# Mutations in a minibinder against ribosomal protein bL21

The target was the bacterial large ribosomal subunit protein bL21.

Target sequence: MRAVVTVKGMQFTVEPNDIIDVPYDRKLTEGETVTLDNVLLLEKDDKTIVGEPTVKGARVIAAVKGTIRGEKVIAFKKKRRTGYKRKIGHRQSYSRLEIIEIKG

Starting minibinder: GPPPVTVVKVIIEPAEEEEDEDEDKLRPYLVYLEYKRGDKPKTSVEIAVPMRRKDREATVSVVRKGGTTYVIVRFRKNIVVIPIPDNQ

A model of the two together, with the target as the first chain:
Amino acid sequence: MRAVVTVKGMQFTVEPNDIIDVPYDRKLTEGETVTLDNVLLLEKDDKTIVGEPTVKGARVIAAVKGTIRGEKVIAFKKKRRTGYKRKIGHRQSYSRLEIIEIKG
Amino acid sequence: GPPPVTVVKVIIEPAEEEEDEDEDKLRPYLVYLEYKRGDKPKTSVEIAVPMRRKDREATVSVVRKGGTTYVIVRFRKNIVVIPIPDNQ
Repeated sequence: MRAVVTVKGMQFTVEPNDIIDVPYDRKLTEGETVTLDNVLLLEKDDKTIVGEPTVKGARVIAAVKGTIRGEKVIAFKKKRRTGYKRKIGHRQSYSRLEIIEIKG
Repeated sequence: GPPPVTVVKVIIEPAEEEEDEDEDKLRPYLVYLEYKRGDKPKTSVEIAVPMRRKDREATVSVVRKGGTTYVIVRFRKNIVVIPIPDNQ
């Protein structure tokens, strides 16, 4: 069984035991569970259920595993100086979730 | 009822600059949908989805259900659902 959930403008296709990294949310506390109830699509028993816009009664139970930081993005600015390379980086934080079960 | 949604184009691009060619790296992609309804001007919407570059090939289908049109973009490992209510 698979579900499509939306979290803060991102969509995740999930199965039980998946690890996903959602946009950071300080309210997601390591060791707690969270319910993701914005389920847009559910695949069950070889059938696809499309929500209107969410699938009624469907939800995803996940364990909060902690916070991680994304990889640094590196860009080169070739024309600032002849032969000069400048490392420019930024990172985004994510809340790591382990998918426990999909109900619906 | 309302005129059908016409998909004008779907563009799939990484959300940030790619610094490497790792096809297996999970990173945010933007699914950009441009559509029109009847003779109305084109409108766009974008949805972020984590996926790998090697999985970015997609098929597009359209389902009209309950007063809303759903544009479904299917990748090898991901599904993106874009609702377009009839009042938009």

All structures and effects on binding described here came from computation, and none was measured experimentally.

## Round 1: Ile72Thr + Ile79Val

Ile72Thr + Ile79Val was predicted to weaken binding relative to the starting design, which remained the running best. Binder Ile79, in strand 7, had rested against target Val4 and Leu41. The shorter valine kept the backbone hydrogen bond to target Thr13 but no longer reached Leu41. In strand 6, threonine gave up Ile72's faint contact with target Val50. Both mutations reduced hydrophobic contact, a plausible cause.

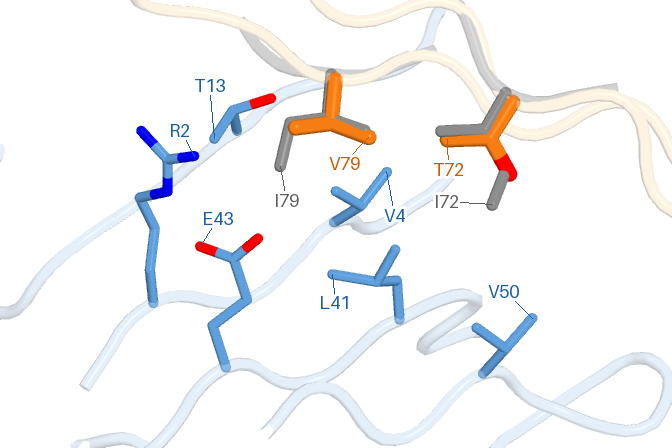
Ile79Val and Ile72Thr near target Val4, Leu41 and Val50, with old side chains in gray, new ones in orange and target residues in blue. Only one of the repeated predictions is pictured each time, with dashes for its possible hydrogen bonds; the text goes by what most predictions agree on, which may be fewer bonds.

## Round 2: Glu19Arg + Lys65Arg + Tyr70Arg

Weaker binding was predicted for Glu19Arg + Lys65Arg + Tyr70Arg, and the set was discarded. Binder Lys65, in strand 5, had formed a salt bridge with target Glu52 and a hydrogen bond to the backbone of target Val50. Arginine made neither despite its similar charge, suggesting that geometry mattered. Binder position 70 lost target Pro53, and loop position 19 lost target Ile74.

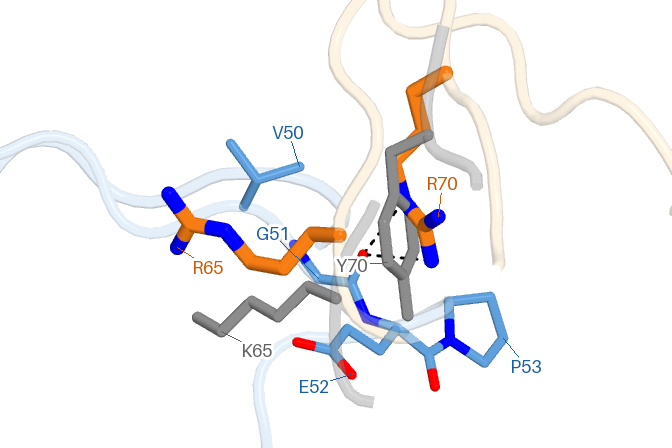
Tyr70Arg and Lys65Arg with target Val50, Gly51, Glu52 and Pro53.

## Round 3: Glu19Val + Lys77Gln + Ile79Ser

Glu19Val + Lys77Gln + Ile79Ser was predicted to weaken binding greatly and was dropped. Binder Ser79 retained the backbone bond to target Thr13 but left both target Val4 and Leu41, as might be expected of a small polar residue facing a hydrophobic patch. Binder Val19 lost target Ile74, while Gln77, like the lysine, only skimmed target Arg2 and Thr13.

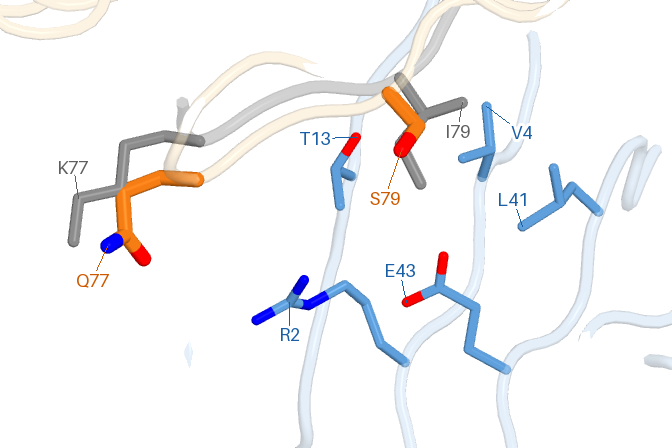
Ile79Ser and Lys77Gln with target Arg2, Val4, Thr13 and Leu41.

## Round 4: Glu17Pro + Ala48Ser

Glu17Pro + Ala48Ser lowered predicted binding strength and was not kept. In binder strand 4, Ser48 preserved the alanine's contact with target Met10 and its backbone pairing with target Gln11, and added a backbone bond to target Gly9. Binder loop position 17 had no lasting contact before or after. These contacts did not explain the decline.

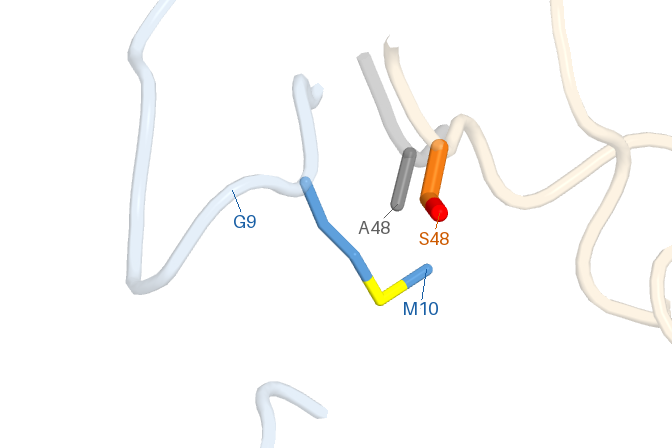
Ala48Ser beside target Gly9 and Met10.

## Round 5: Ala48Val + Arg74Lys

Binding was predicted to weaken with Ala48Val + Arg74Lys, so the running best stood. Binder Val48 lost both target Met10 and the backbone bond to target Gln11, possibly because its branched side chain fitted poorly. Binder Lys74, in strand 6, kept the arginine's salt bridge with target Glu43. The binder also moved, breaking the salt bridge from its Lys25 to target Glu71.

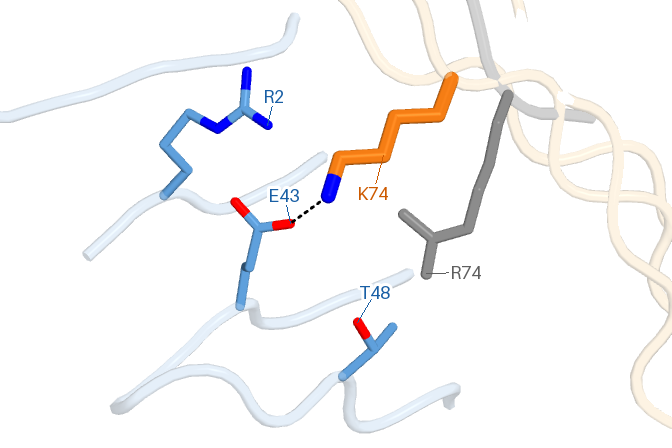
Arg74Lys with target Arg2, Glu43 and Thr48.

## Round 6: Glu19Ala + Ala48His

Glu19Ala + Ala48His was also predicted to weaken binding and was set aside. Binder His48 maintained the contacts with target Met10 and Gln11, so size alone did not disrupt this site. Binder Ala19 lost target Ile74, and the binder settled in a different position. Either change could have contributed.

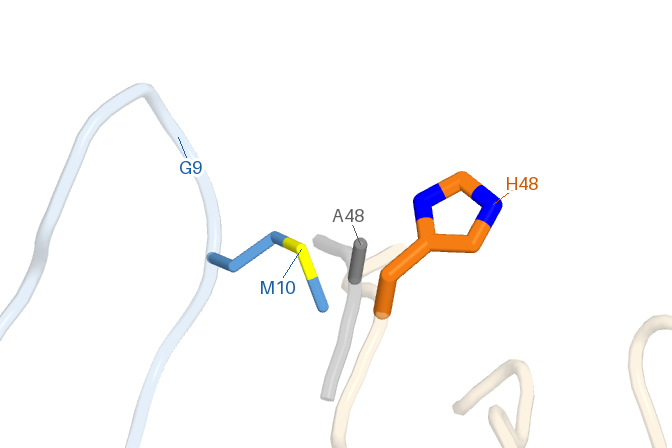
Ala48His beside target Gly9 and Met10.

## Round 7: Lys25Asn + Lys65Arg

A large loss of binding strength was predicted for Lys25Asn + Lys65Arg, which was rejected. Neutral Asn25 could not replace the binder loop's salt bridge to target Glu71, and binder Arg65 again lacked the bonds to target Glu52 and Val50. Binder Ala48 also lost its backbone bond to target Gln11. Removing polar anchors at separate sites probably loosened the interface.

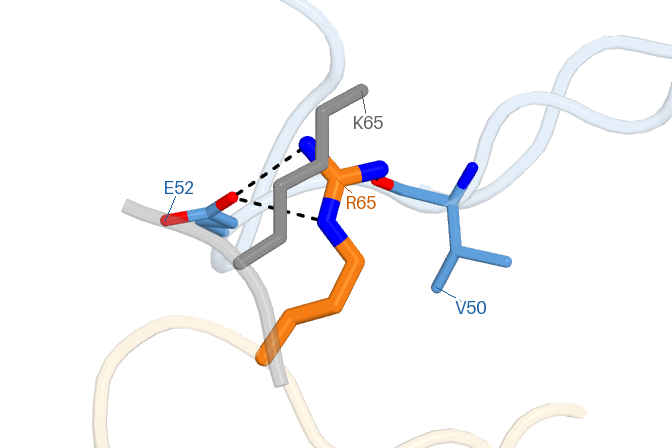
Lys65Arg with target Val50 and Glu52.

## Round 8: Ile47Tyr + Arg74Leu

Ile47Tyr + Arg74Leu was predicted to weaken binding sharply and went no further. Binder Ile47, in strand 4, had lain against target Gln11, whereas the larger tyrosine met target Lys77 in a repositioned complex. Binder Leu74 only grazed target Glu43, forfeiting the salt bridge, and binder Lys25 parted from target Glu71. Removing the positive charge near target Arg2 apparently did not compensate.

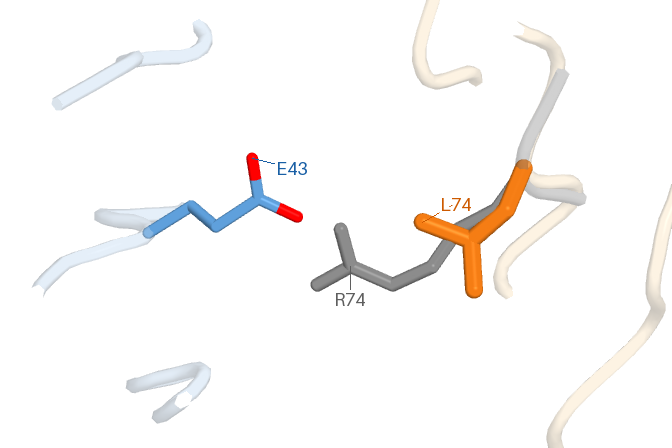
Arg74Leu near target Glu43, with the old binder superimposed on the new pose.

## Round 9: Glu19Asp + Ile79Arg

With Glu19Asp + Ile79Arg, predicted binding weakened, and neither mutation was retained. Binder Arg79 gained a salt bridge with target Glu43, but it lost target Leu41 and brought its charge close to target Arg2. Binder Asp19 lost target Ile74, and the binder shifted, separating its Lys25 from target Glu71. The new ion pair seemed insufficient to offset these costs.

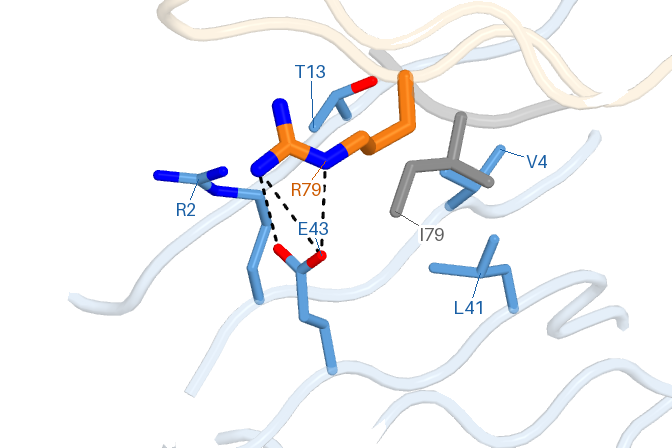
Ile79Arg with target Arg2, Val4, Leu41 and Glu43.

## Round 10: Glu17Gln + Lys77Gln

Glu17Gln + Lys77Gln was predicted to weaken binding, leaving the starting design ahead. Binder position 17 still lacked a persistent contact, and position 77 still brushed target Arg2 and Thr13. The effect may have been indirect, since the binder moved and its Lys25 lost target Glu71.

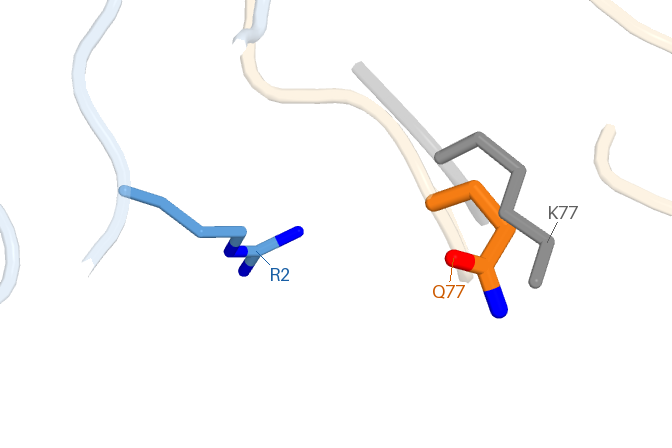
Lys77Gln near target Arg2.

## Round 11: Lys77Asp + Asn78Lys + Val81Gln

Much weaker binding was predicted for Lys77Asp + Asn78Lys + Val81Gln, which was discarded. Binder Val81, in strand 7, had sat against target Leu40 and Leu41. Glutamine lost Leu41 but hydrogen-bonded to the backbone of target Leu40 and Pro53. Binder Asp77 gained a backbone hydrogen bond with target Arg2, while Lys78 stayed marginal. The binder shifted, and the added bonds may have been poor substitutes for hydrophobic fit.

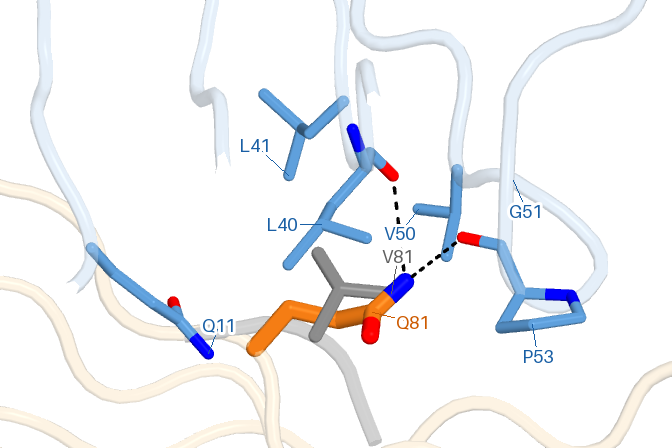
Val81Gln with target Gln11, Leu40, Leu41 and Pro53.

## Round 12: Ala48Pro + Arg76Lys

Ala48Pro + Arg76Lys was predicted to strengthen binding and became the running best. Binder Pro48 kept target Met10 and the backbone bond to target Gln11, and its ring also reached target Gly9. Proline lacks an amide hydrogen but can still accept a bond through its carbonyl, and it may have stiffened the strand in a suitable shape. Binder loop position 76 had no persistent contact in either form, although its contribution could not be excluded.

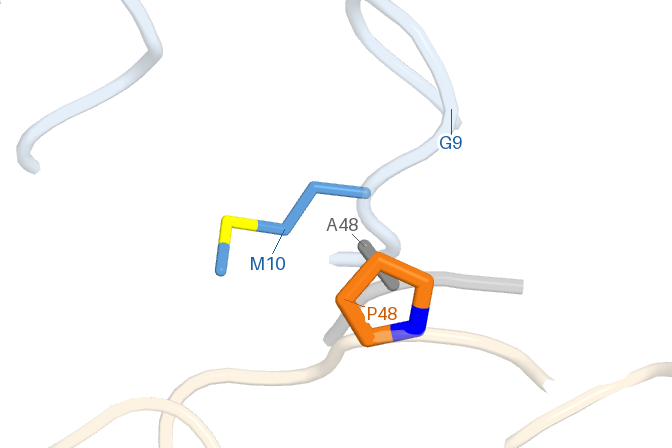
Ala48Pro beside target Gly9 and Met10.

## Round 13: Pro48Ala + Pro50Arg

Against this new running best, Pro48Ala + Pro50Arg was predicted to weaken binding severely and was rejected. Binder Pro50 had nestled against target Met10 and Phe12. After the mutations the binder moved, and neither position held the target. Because Ala48 had made its contacts in the starting design, the long, charged Arg50 was the likelier source of disruption.

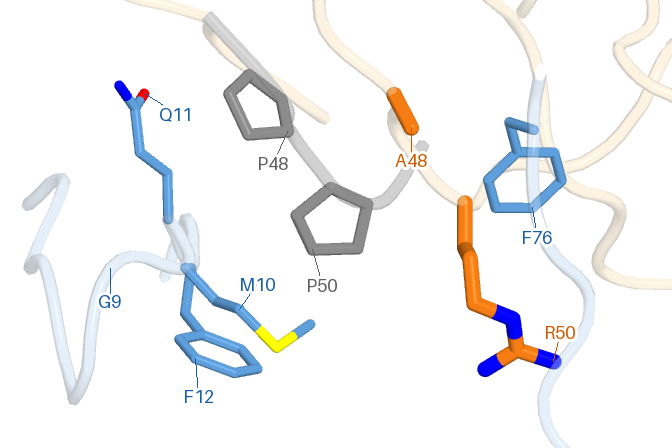
Pro48Ala and Pro50Arg with target Gly9, Met10, Gln11 and Phe12.

## Round 14: Pro50Glu + Ile72Val + Lys77Asn

Pro50Glu + Ile72Val + Lys77Asn likewise caused a large predicted loss of binding strength and was dropped. Binder Glu50 left target Met10 and Phe12, the binder shifted, and its Ile47 and Pro48 lost target Gln11. Binder Val72 and Asn77 touched the target only lightly. Together with the previous round, this suggested that the nonpolar site facing position 50 tolerated neither charge.

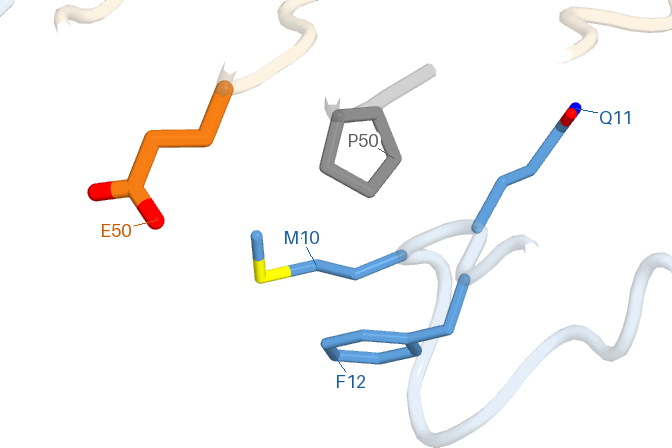
Pro50Glu with target Met10, Gln11 and Phe12.

## Round 15: Glu19Tyr + Pro28Ser

Glu19Tyr + Pro28Ser was predicted to weaken binding greatly, and the running best was unchanged. Binder position 19, already away from the target in the running best, gained nothing from tyrosine. In strand 2, serine gave up Pro28's light contact with target Met10, and binder Pro48 lost target Gly9, Met10 and Gln11. A nonpolar residue at position 28 may have supported that neighboring patch.

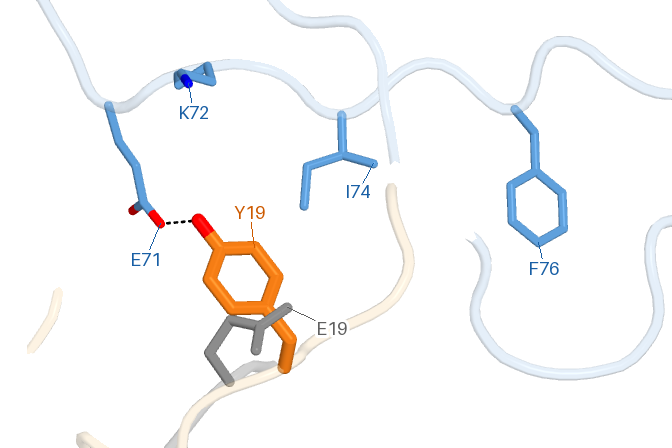
Glu19Tyr with target Glu71, Lys72, Ile74 and Phe76.

## Round 16: Glu17Asp + Glu19Lys + Tyr70Phe

Glu17Asp + Glu19Lys + Tyr70Phe left predicted binding essentially unchanged and was not adopted. Binder Phe70, in strand 6, stayed against target Val50, traded target Pro53 for Gly51, and lacked the tyrosine's hydrogen bond to the Gly51 backbone. The hydroxyl therefore seemed dispensable. Binder Asp17 lost a contact that Glu17 now made with target Lys77, and Lys19 found no partner.

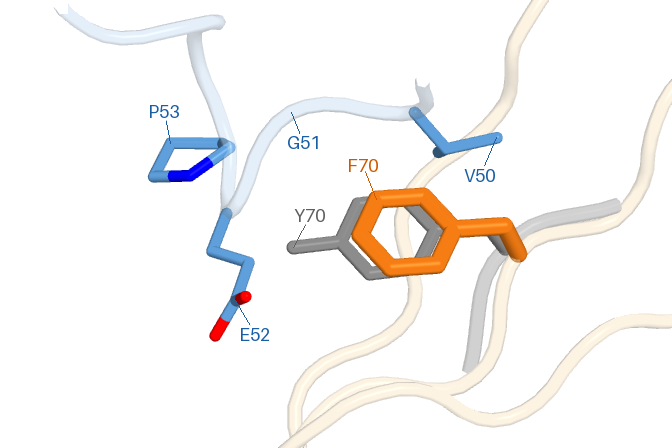
Tyr70Phe with target Val50, Gly51, Glu52 and Pro53.

## Round 17: Glu16Ala + Pro28Ile

Stronger binding was predicted for Glu16Ala + Pro28Ile, and both mutations entered the running best. Binder Ile28 made full contact with target Met10, which proline had only grazed. Isoleucine suits both a strand and a methionine partner, offering a likely explanation. Binder loop position 16 had no lasting contact before or after, but its effect was not tested separately.

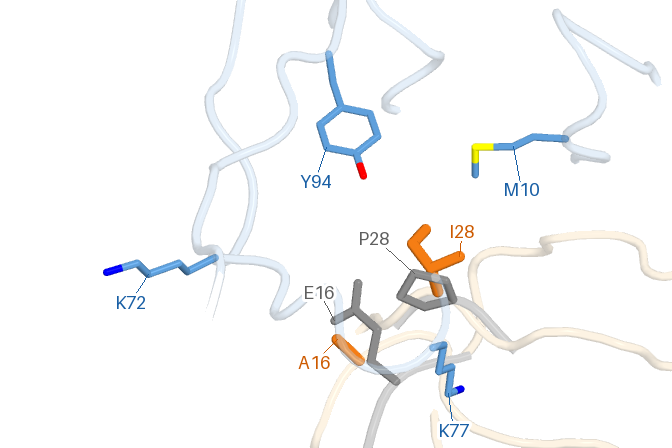
Glu16Ala and Pro28Ile with target Met10, Lys72, Lys77 and Tyr94.

## Round 18: Leu33Val + Val45Pro + Asp55Asn

Leu33Val + Val45Pro + Asp55Asn was predicted to strengthen binding further and was carried forward. None of these binder positions, 33 in strand 2 and the others in loops, contacted the target persistently. Elsewhere, binder Ile72 settled against target Val50, while Tyr70 lost its hydrogen bond to target Gly51. A small adjustment of the fold was possible, but the contacts gave no clear explanation.

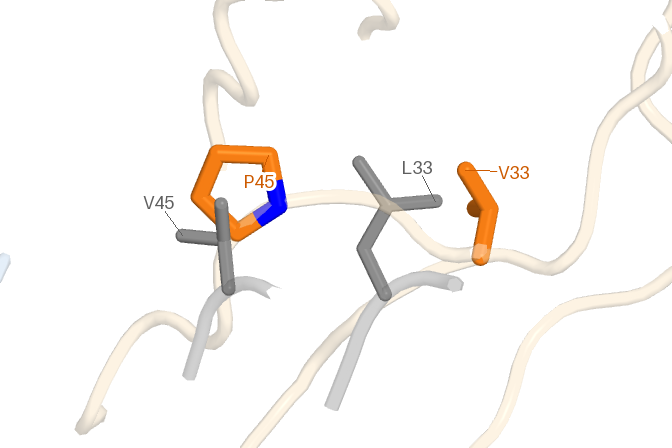
Val45Pro and Leu33Val, with no target residue close enough to be drawn.

## Round 19: Ala15Thr + Ile47His

Predicted binding remained about the same with Ala15Thr + Ile47His, and the running best was retained. Binder loop position 15 exchanged faint contacts with target Ile74 and Phe76 for faint ones with Val73 and Ile74. Binder His47 touched target Gln11 more lightly than isoleucine had, suggesting some latitude at this position.

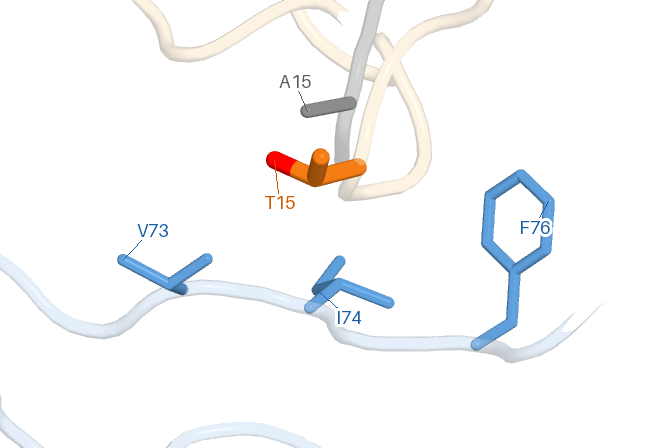
Ala15Thr near target Val73, Ile74 and Phe76.

## The resulting design

The best design overall came from round 18 and carried Glu16Ala + Pro28Ile + Leu33Val + Val45Pro + Ala48Pro + Asp55Asn + Arg76Lys. It was predicted to bind much more strongly than the starting design, and its interface was modelled with confidence.

Final minibinder: GPPPVTVVKVIIEPAAEEEDEDEDKLRIYLVYVEYKRGDKPKTSPEIPVPMRRKNREATVSVVRKGGTTYVIVRFKKNIVVIPIPDNQ

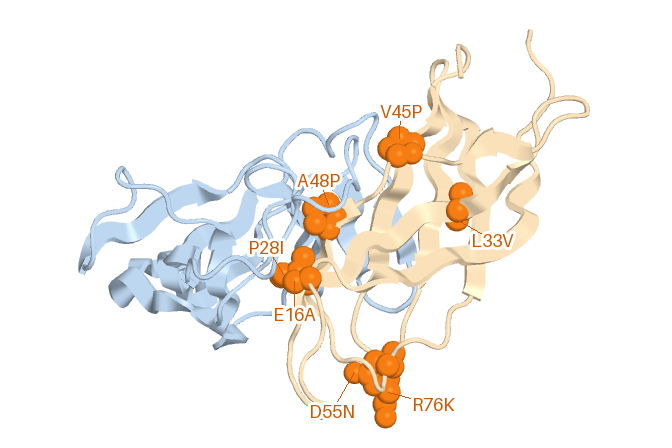
The whole final complex, with the target in pale blue, the binder in pale orange and side chains differing from the start as orange spheres.

## What the predictions favored against bL21

The predictions favored nonpolar side chains around target Gly9, Met10 and Phe12, supplied by binder Ile28, Pro48 and Pro50, with Leu30 against target Phe76. A second hydrophobic surface, comprising target Val4, Leu40, Leu41, Val50 and Pro53, was covered by binder Ile79, Val81, Ile72 and an aromatic ring at position 70. Backbone hydrogen bonds tied binder positions 48 and 81 to target Gln11, and position 79 to target Thr13.

Positive side chains were favored opposite the target's glutamates: binder Lys25 for Glu71, Lys65 for Glu52, and Arg74 for Glu43, with Arg74 also hydrogen-bonding to target Thr48.

The changes to avoid were charge at binder position 50, smaller or polar residues at 79, polar residues at 28 and 81, arginine at 65, and removal of the salt bridges. Added hydrogen bonds or ion pairs did not rescue variants that lost hydrophobic contact. Because mutations were always made in combination, these preferences remained inferences.